Mutating a minibinder against a bacterial nuclease family protein

The target was a bacterial bifunctional nuclease family protein, or possibly one domain of it: MALVPFTLARIIFNEMQSMQHVILKQVGKERHFAIQIGDSEAMAIYRRAMKRYHQRPLTHDLLDRVIAGMGGSLKSVEISDLRDHTYYATLVIETADGPVRIDARPSDAIALLVGNNVDLFVDETRVLEPLFGEGE

The starting minibinder was: QRFASLSAAEREVYRELARSYRRTGSAILVFEFDPDGGDDDDPRDYAPGATVYALTAEDFDELERLLRESEQ

Computed backbone of the complex, before any changes:
Amino acid sequence: MALVPFTLARIIFNEMQSMQHVILKQVGKERHFAIQIGDSEAMAIYRRAMKRYHQRPLTHDLLDRVIAGMGGSLKSVEISDLRDHTYYATLVIETADGPVRIDARPSDAIALLVGNNVDLFVDETRVLEPLFGEGE
Amino acid sequence: QRFASLSAAEREVYRELARSYRRTGSAILVFEFDPDGGDDDDPRDYAPGATVYALTAEDFDELERLLRESEQ
Repeated sequence: MALVPFTLARIIFNEMQSMQHVILKQVGKERHFAIQIGDSEAMAIYRRAMKRYHQRPLTHDLLDRVIAGMGGSLKSVEISDLRDHTYYATLVIETADGPVRIDARPSDAIALLVGNNVDLFVDETRVLEPLFGEGE
Repeated sequence: QRFASLSAAEREVYRELARSYRRTGSAILVFEFDPDGGDDDDPRDYAPGATVYALTAEDFDELERLLRESEQ
């Protein structure tokens, strides 16, 4: 099982639709794929990527505080599975007792990822092979 | 140019965007991050090098041409 480094390449907003897209791109390569997300989630990702926080804390700001308050820190995010056209994500949180892995929606994982400047990985076997076939 | 390296997975998203544009005239905004950009050389920091642009009618003309060619 190999984890492949990716980055957030684009967020695409369609004003007439409630569902938007994020485009993830493999580091140093031309493999890209899209994940469909909600409008508010797309805006949260953009705002956090640009470090543009509200006066009032939003949900992902609160999640950062909860993770830190419980003694953890976000180490990385993975897009860990693709099943029946649905993407699954994992937060990898470092704690005093070792890493903790938390299931998450991709939209929430990406929002935390960009706000914490941590690495994004995609599972080769479970995600990339179904999308692109074997080989890189 | 802007669409030269579309993957198969991306092509379906862009077909849907083009159909939406032709059907409704909807504005499509793209927030693009430069993974090689940034003044501190940290690819995990998305704020440096980020740009925002709207897709134009010319962009959709080119996109539709490329999508037709990729189906040939």

All structures and binding outcomes here were computed, and experiments might show something different.

The first candidate combined p.Leu17Phe and p.Arg44Lys. The binder's helical Leu17 had rested on target Ile12, and its loop residue Arg44 on target Asn117, Val118 and Asp119. With both introduced, the predicted verdict was impaired binding. Phe17 also reached target His21 and Lys44 formed a salt bridge with Asp119, but hydrogen bonds from binder Ser7 and Tyr14 disappeared. Those losses may have outweighed the gains.

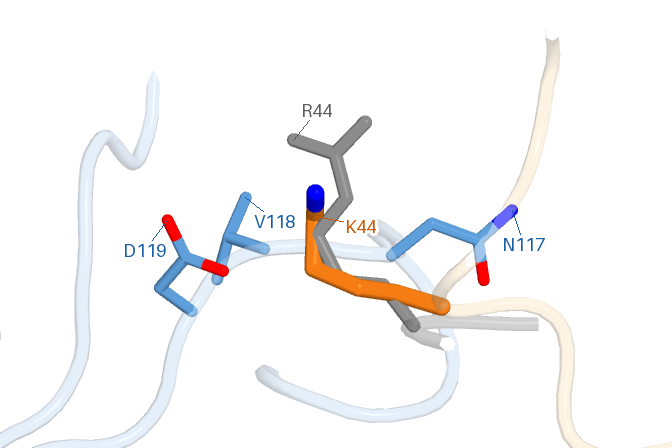
The p.Arg44Lys site near target Asn117, Val118 and Asp119, with the old side chain gray, the new one orange and target residues blue. Throughout, dashed lines are the polar contacts of just the one model drawn; some don't hold up in repeat predictions, and the text doesn't count them.

Next came p.Phe31Tyr with p.Tyr46Lys. The binder's strand residue Phe31 had paired with the backbone of target Ile11 and touched target Phe13 and Tyr46. The binder's own Tyr46, in a loop, had lain against target Thr7, Leu8 and Val114, hydrogen bonding to the Leu8 backbone. The thing to know about this pair was that it weakened the predicted interaction. Tyr31 preserved its contacts, whereas Lys46 only grazed target Lys51, making the lost aromatic ring the likelier cause.

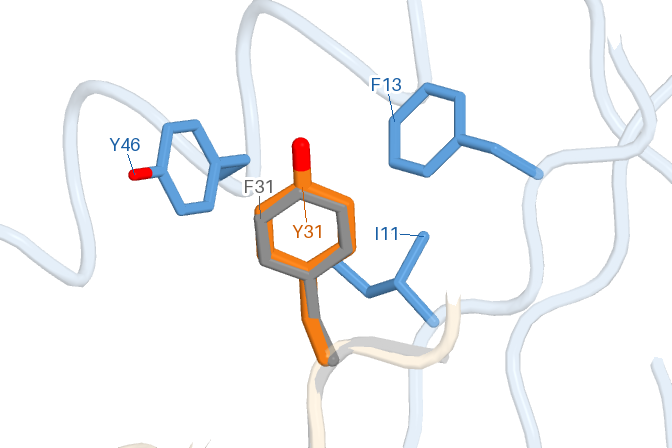
The p.Phe31Tyr site with target Ile11, Phe13 and Tyr46.

The mutation p.Asp45Gln altered a binder loop residue that had only brushed target Lys51 and Asn117. It was flagged as probably looser than the current lead in the model. Gln45 found no stable partner, and neighboring Arg44 lost its packing on the target. The aspartate may have helped position the loop.

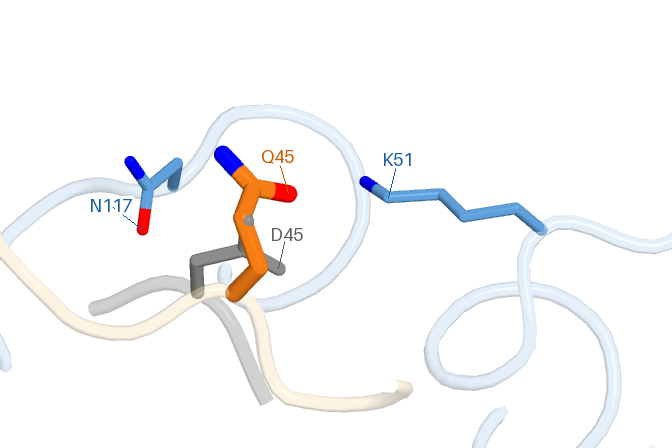
The p.Asp45Gln site with target Lys51 and Asn117.

Another candidate joined p.Glu32Ile and p.Phe33Asp on the binder's strand. Glu32 had leaned on target Arg10, while Phe33 had packed against target Leu8 through Ile11 and Ala49, pairing with the Ala9 backbone. This variant's predicted affinity was far lower than the current lead's. The model could not place it reliably. Putting a charge into a largely nonpolar site was a plausible cause, though neither mutation was tested alone.

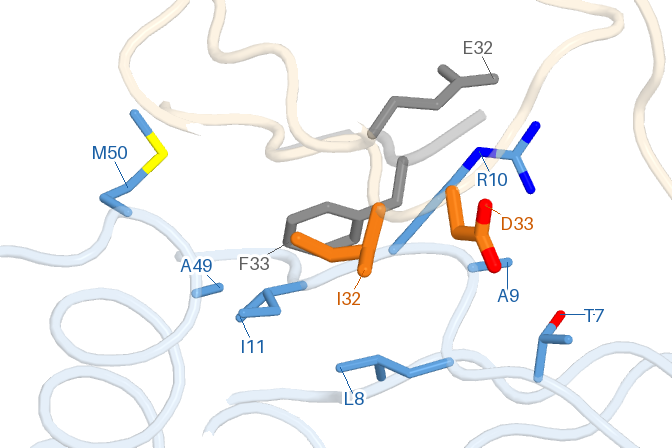
The p.Glu32Ile and p.Phe33Asp sites with target Thr7 through Ile11, Ala49 and Met50.

With p.Arg44Tyr, an aromatic ring replaced the binder arginine lying along target Asn117, Val118 and Asp119. As a result, predicted affinity was lost. Tyr44 barely reached target Gly115, and binder Ala50 left target Met50, suggesting that the loop accommodated the ring poorly.

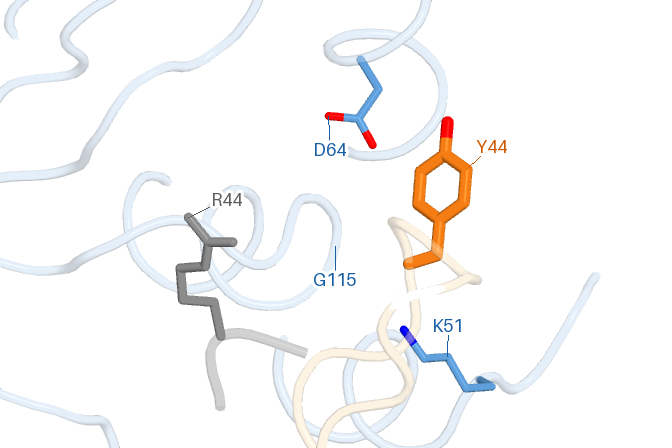
The p.Arg44Tyr site with target Lys51, Asp64 and Gly115, the old binder overlaid on the new pose.

The mutation p.Ala47Leu enlarged a binder loop residue that had touched target Met50. Judged against the current lead, its modelled hold was looser. Leu47 added contact with target Lys51, but binder Arg44 slipped off Asn117 and Val118, and binder Tyr14 lost its hydrogen bond to Arg10. The extra bulk may have displaced the loop.

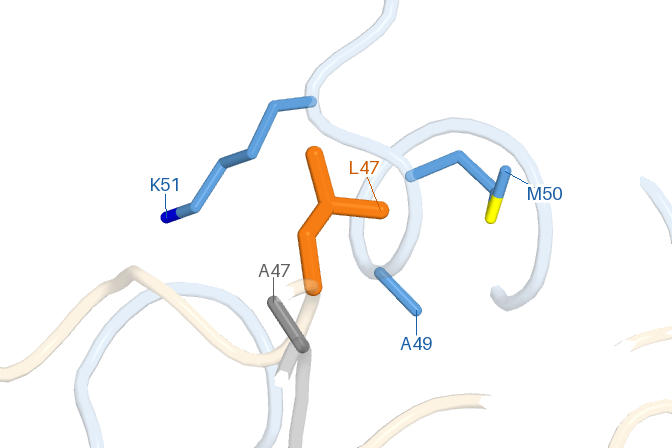
The p.Ala47Leu site with target Ala49, Met50 and Lys51.

Then p.Ala9Glu was paired with p.Ala50Lys. The binder's helical Ala9 had touched target Phe33, and its loop residue Ala50 had touched target Met50. Once these were introduced, the computed verdict was severe impairment. Glu9 hydrogen bonded to target Tyr87 and met Leu131, while Lys50 had no lasting contact. Either new charge could have been costly beside nonpolar surface.

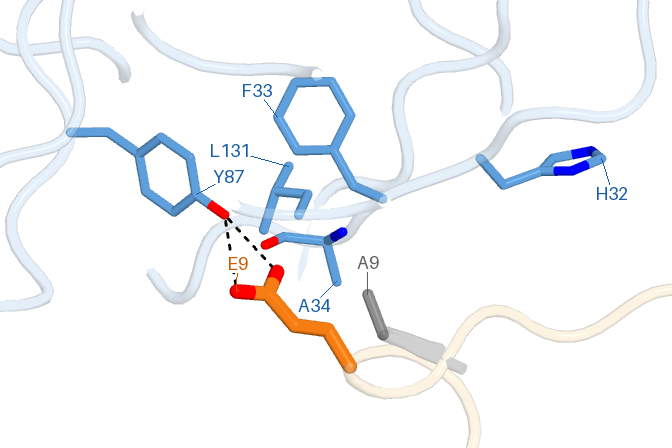
The p.Ala9Glu site with target His32, Phe33, Ala34, Tyr87 and Leu131.

The mutation p.Ser7Tyr replaced a binder loop serine that had hydrogen bonded to the backbone of target His32. What mattered was that it weakened the modelled interaction. Tyr7 bonded to the target Glu30 backbone and spread over Glu30, Arg31, His32 and Phe132. Binder Glu10 gained a hydrogen bond to His32 but lost its salt bridge to target Arg10, a trade that may have been unfavorable.

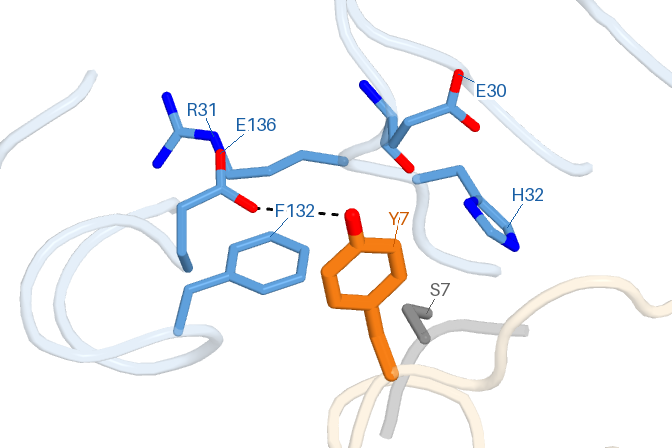
The p.Ser7Tyr site with target Glu30, Arg31, His32 and Phe132.

The pair p.Tyr46Leu and p.Ala47Leu changed the binder loop where it had met target Thr7, Leu8, Val114 and Met50. The prediction flagged it as probably looser than the current lead. Leu46 made no persistent contact, Leu47 moved to target Ala49, and binder Arg44 lost its packing. Leucine apparently could not stand in for tyrosine, although p.Ala47Leu had also been unfavorable alone.

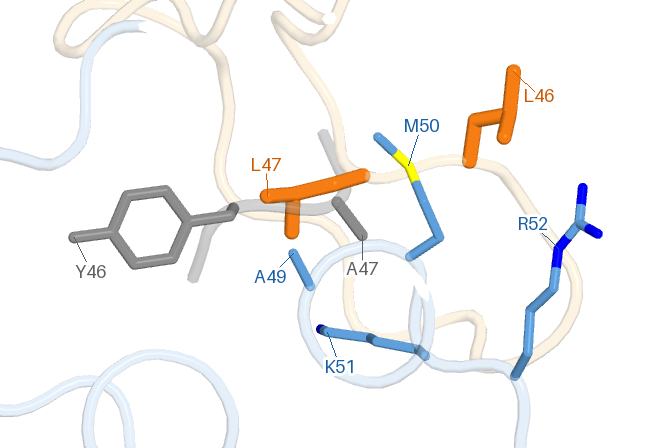
The p.Tyr46Leu and p.Ala47Leu sites with target Ala49 through Arg52, the old binder overlaid on the new pose.

Next, p.Ala27Arg accompanied p.Glu32Lys. The binder's loop residue Ala27 had packed on target Glu15 and paired with its backbone, while binder Glu32 had touched target Arg10. The variant's computed affinity was similar to the current lead's, and the lead was retained. Arg27 kept alanine's contacts and binder Ser26 gained a bond to the target Met16 backbone, but Lys32 brought positive charge near Arg10. Opposing effects may have cancelled.

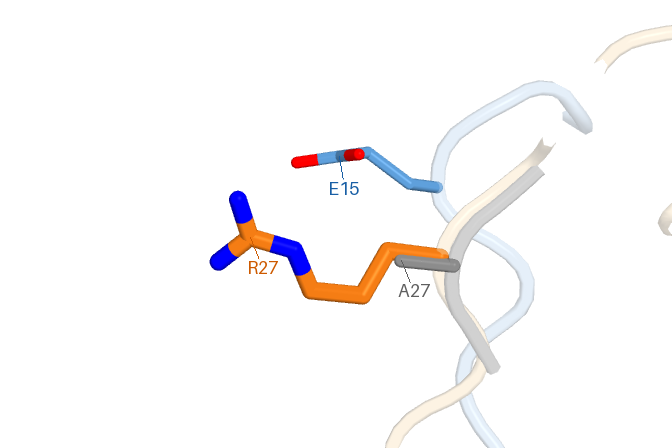
The p.Ala27Arg site with target Glu15.

The mutation p.Ala9Gln lengthened the binder helix residue that had touched target Phe33. As a result, predicted affinity was gained, and this candidate became the current lead. Gln9 packed on target Ala34 and hydrogen bonded to its backbone, while binder Glu10 gained a bond to target His32. A neutral amide able to reach the backbone seemed to suit this site, despite binder Tyr14 losing its bond to Arg10.

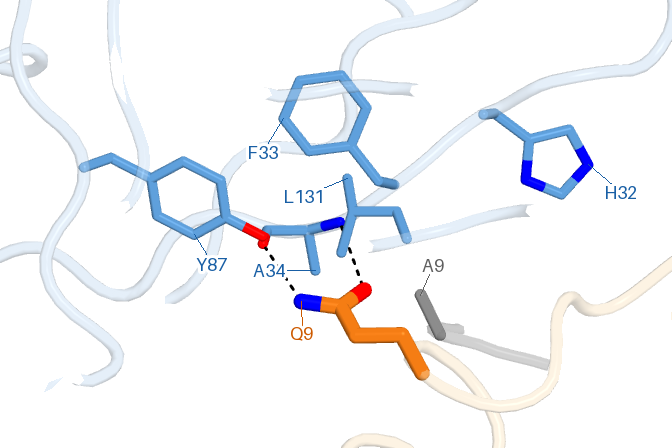
The p.Ala9Gln site with target His32, Phe33, Ala34, Tyr87 and Leu131.

On that background came p.Gln9Met and p.Asp42Pro. Binder Gln9 had bonded to target Ala34, and loop residue Asp42 had scarcely touched target Asn117. Compared with the current lead, the predicted hold was looser. Met9 only skimmed target Phe33 and Leu131, Pro42 met target Val27, and binder Arg44 lost packing. Methionine's inability to replace the amide's hydrogen bond probably contributed, though proline may also have disturbed the loop.

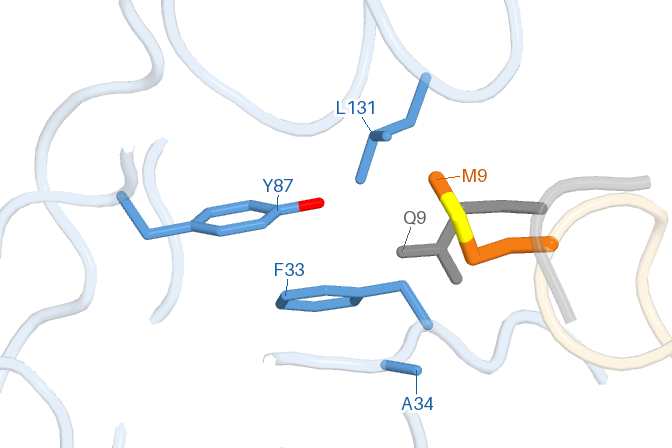
The p.Gln9Met site with target Phe33, Ala34, Tyr87 and Leu131.

The mutation p.Asp45Tyr removed a binder aspartate that, in the current lead, formed a salt bridge with target Lys51. With tyrosine introduced, the modelled verdict was impairment. Tyr45 hardly touched target Met50 and Lys51, and its neighbors Arg44 and Tyr46 both lost interactions. As with glutamine, the result suggested that a short acidic side chain helped seat this loop.

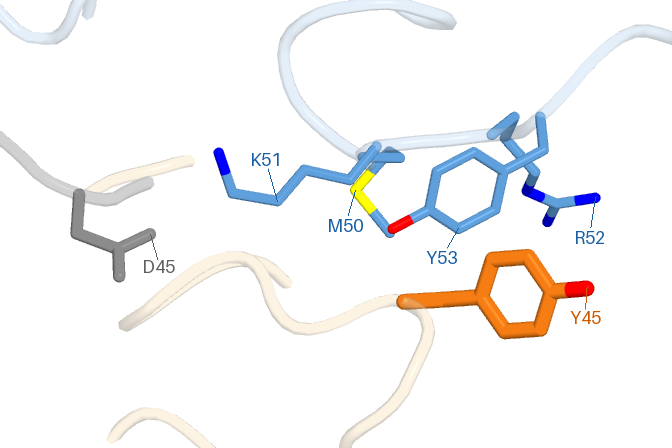
The p.Asp45Tyr site with target Met50 through Tyr53, the old binder overlaid on the new pose.

The mutation p.Glu32Arg reversed the charge of a binder strand residue now salt bridged to target Arg10. The point to note was that it weakened predicted binding. Arg32 still packed on Arg10, but repulsion probably replaced attraction. The earlier lysine here may have had a similar cost masked by p.Ala27Arg.

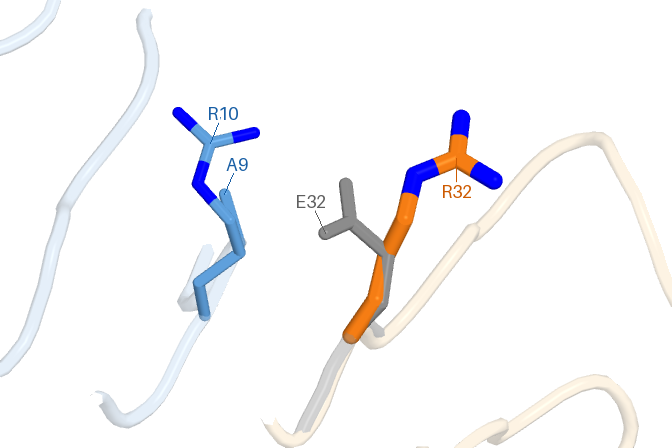
The p.Glu32Arg site with target Ala9 and Arg10.

With p.Val30Ala, the binder's strand lost a branched side chain that had rested on target Arg10. This was flagged as probably much looser than the current lead in the model. Ala30 still touched Arg10 and binder Tyr14 regained its hydrogen bond, so the contacts did not explain the drop. Valine favors strands and may have supported the binder's fold.

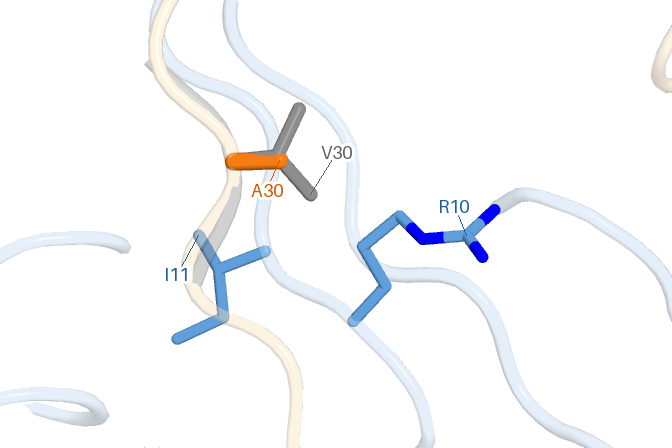
The p.Val30Ala site with target Arg10 and Ile11.

The mutation p.Ser20Tyr replaced a binder helix serine that had hydrogen bonded to target Asn14. The variant's expected affinity was lower than the current lead's. Tyr20 covered target Asn14, Met16 and Gln17 and bonded to the Met16 backbone, but the bond to Asn14 was gone. A small, well-placed hydroxyl seemed more useful than broader coverage.

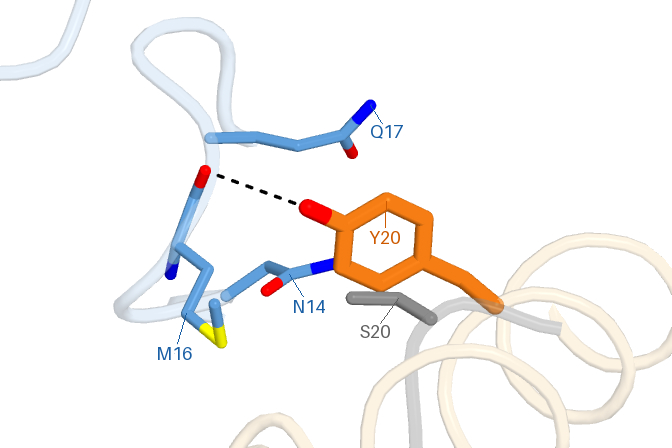
The p.Ser20Tyr site with target Asn14, Met16 and Gln17.

Then p.Thr24Leu was combined with p.Arg44Pro. The binder's helical Thr24 had barely reached target Met16, while Arg44 had packed along target Asn117 through Asp119, forming a salt bridge with the last. As a result of the pair, computed affinity rose, and both entered the current lead. Leu24 packed on Met16, and although Pro44 made only glancing contacts, binder Pro43 met Asn117. Better nonpolar packing or a stiffer loop could have been responsible.

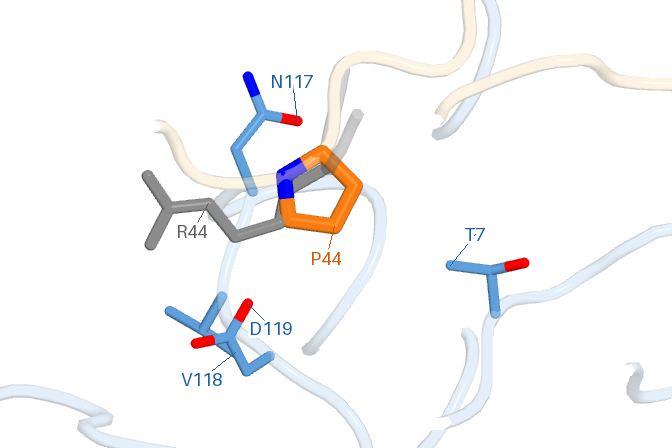
The p.Arg44Pro site with target Thr7, Asn117, Val118 and Asp119.

Another candidate paired p.Ser5Gly with p.Ala27Arg. The binder's loop residue Ser5 had brushed target Glu30 and His32, and Ala27 had held target Glu15 through packing and backbone hydrogen bonds. Judged against the current lead, the predicted hold was firmer, and both were carried forward. The Gly5 backbone bonded to His32, while Arg27 kept the existing contacts. Glycine's flexibility or arginine's charge near Glu15 may have helped, but neither was isolated.

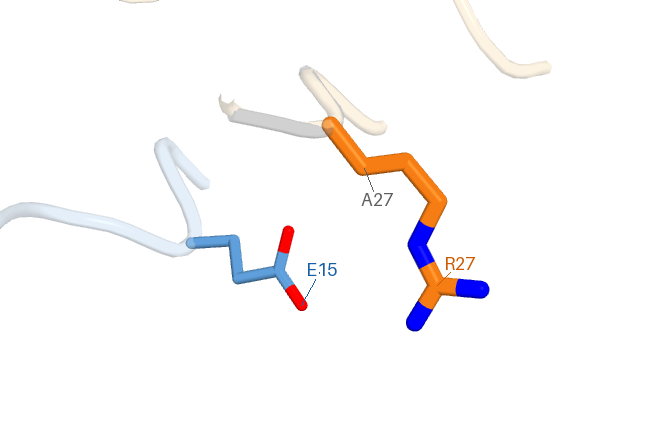
The p.Ala27Arg site with target Glu15.

The mutations p.Ser26Tyr and p.Arg27Asn changed adjacent binder loop residues. Ser26 had hydrogen bonded to target Asn14 and the backbones of Glu15 and Met16, and Arg27 had paired with Glu15. With both introduced, the predicted verdict was severe impairment. Tyr26 retained only packing on Met16, and Asn27 barely touched target Phe13 through Glu15. The collapse of this hydrogen bond network was the likely reason.

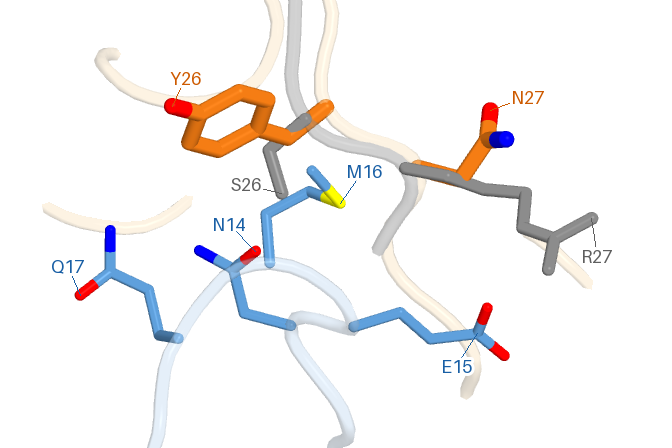
The p.Ser26Tyr and p.Arg27Asn sites with target Asn14 through Gln17.

The best design overall carried p.Ser5Gly, p.Ala9Gln, p.Thr24Leu, p.Ala27Arg and p.Arg44Pro, and was predicted to bind far better than the start: QRFAGLSAQEREVYRELARSYRRLGSRILVFEFDPDGGDDDDPPDYAPGATVYALTAEDFDELERLLRESEQ

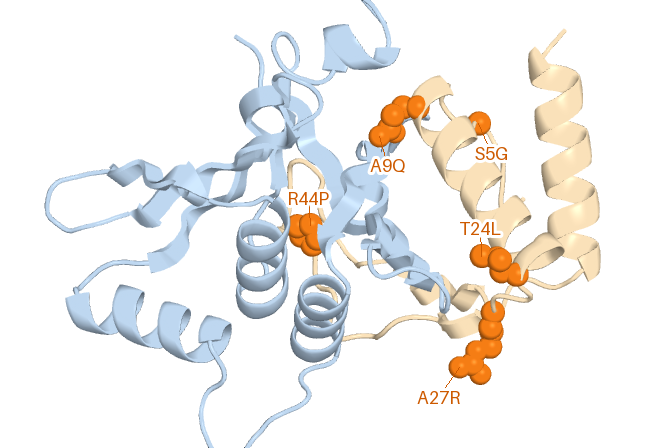
The final complex, with the target pale blue, the binder pale orange and side chains differing from the start as orange spheres.

The predictions favored a binder whose residues 27, 29, 31 and 33 paired with the target backbone from Glu15 back to Ala9. Along that stretch, they favored aromatic Phe31 and Phe33 against nonpolar target surface, valine at 30, and an acid at 32 facing target Arg10. Around target Asn14 and Met16, the preferred binder had small hydrogen-bonding serines at 20 and 26, with leucine at 24. Glutamine at binder position 9 suited the target Ala34 backbone. In the later loop, the model favored Asp45, Tyr46 against target Leu8 and Val114, and a small residue at 47. Gly5, Leu24, Arg27 and Pro44 were supported only as members of pairs.

The predictions argued against tyrosine in place of the hydrogen-bonding serines, bulky replacements at binder positions 44, 45 and 47, positive charge beside target Arg10, and, less certainly, new charges on nonpolar patches. Additional contacts often failed to improve modelled binding when existing hydrogen bonds or loop packing were lost.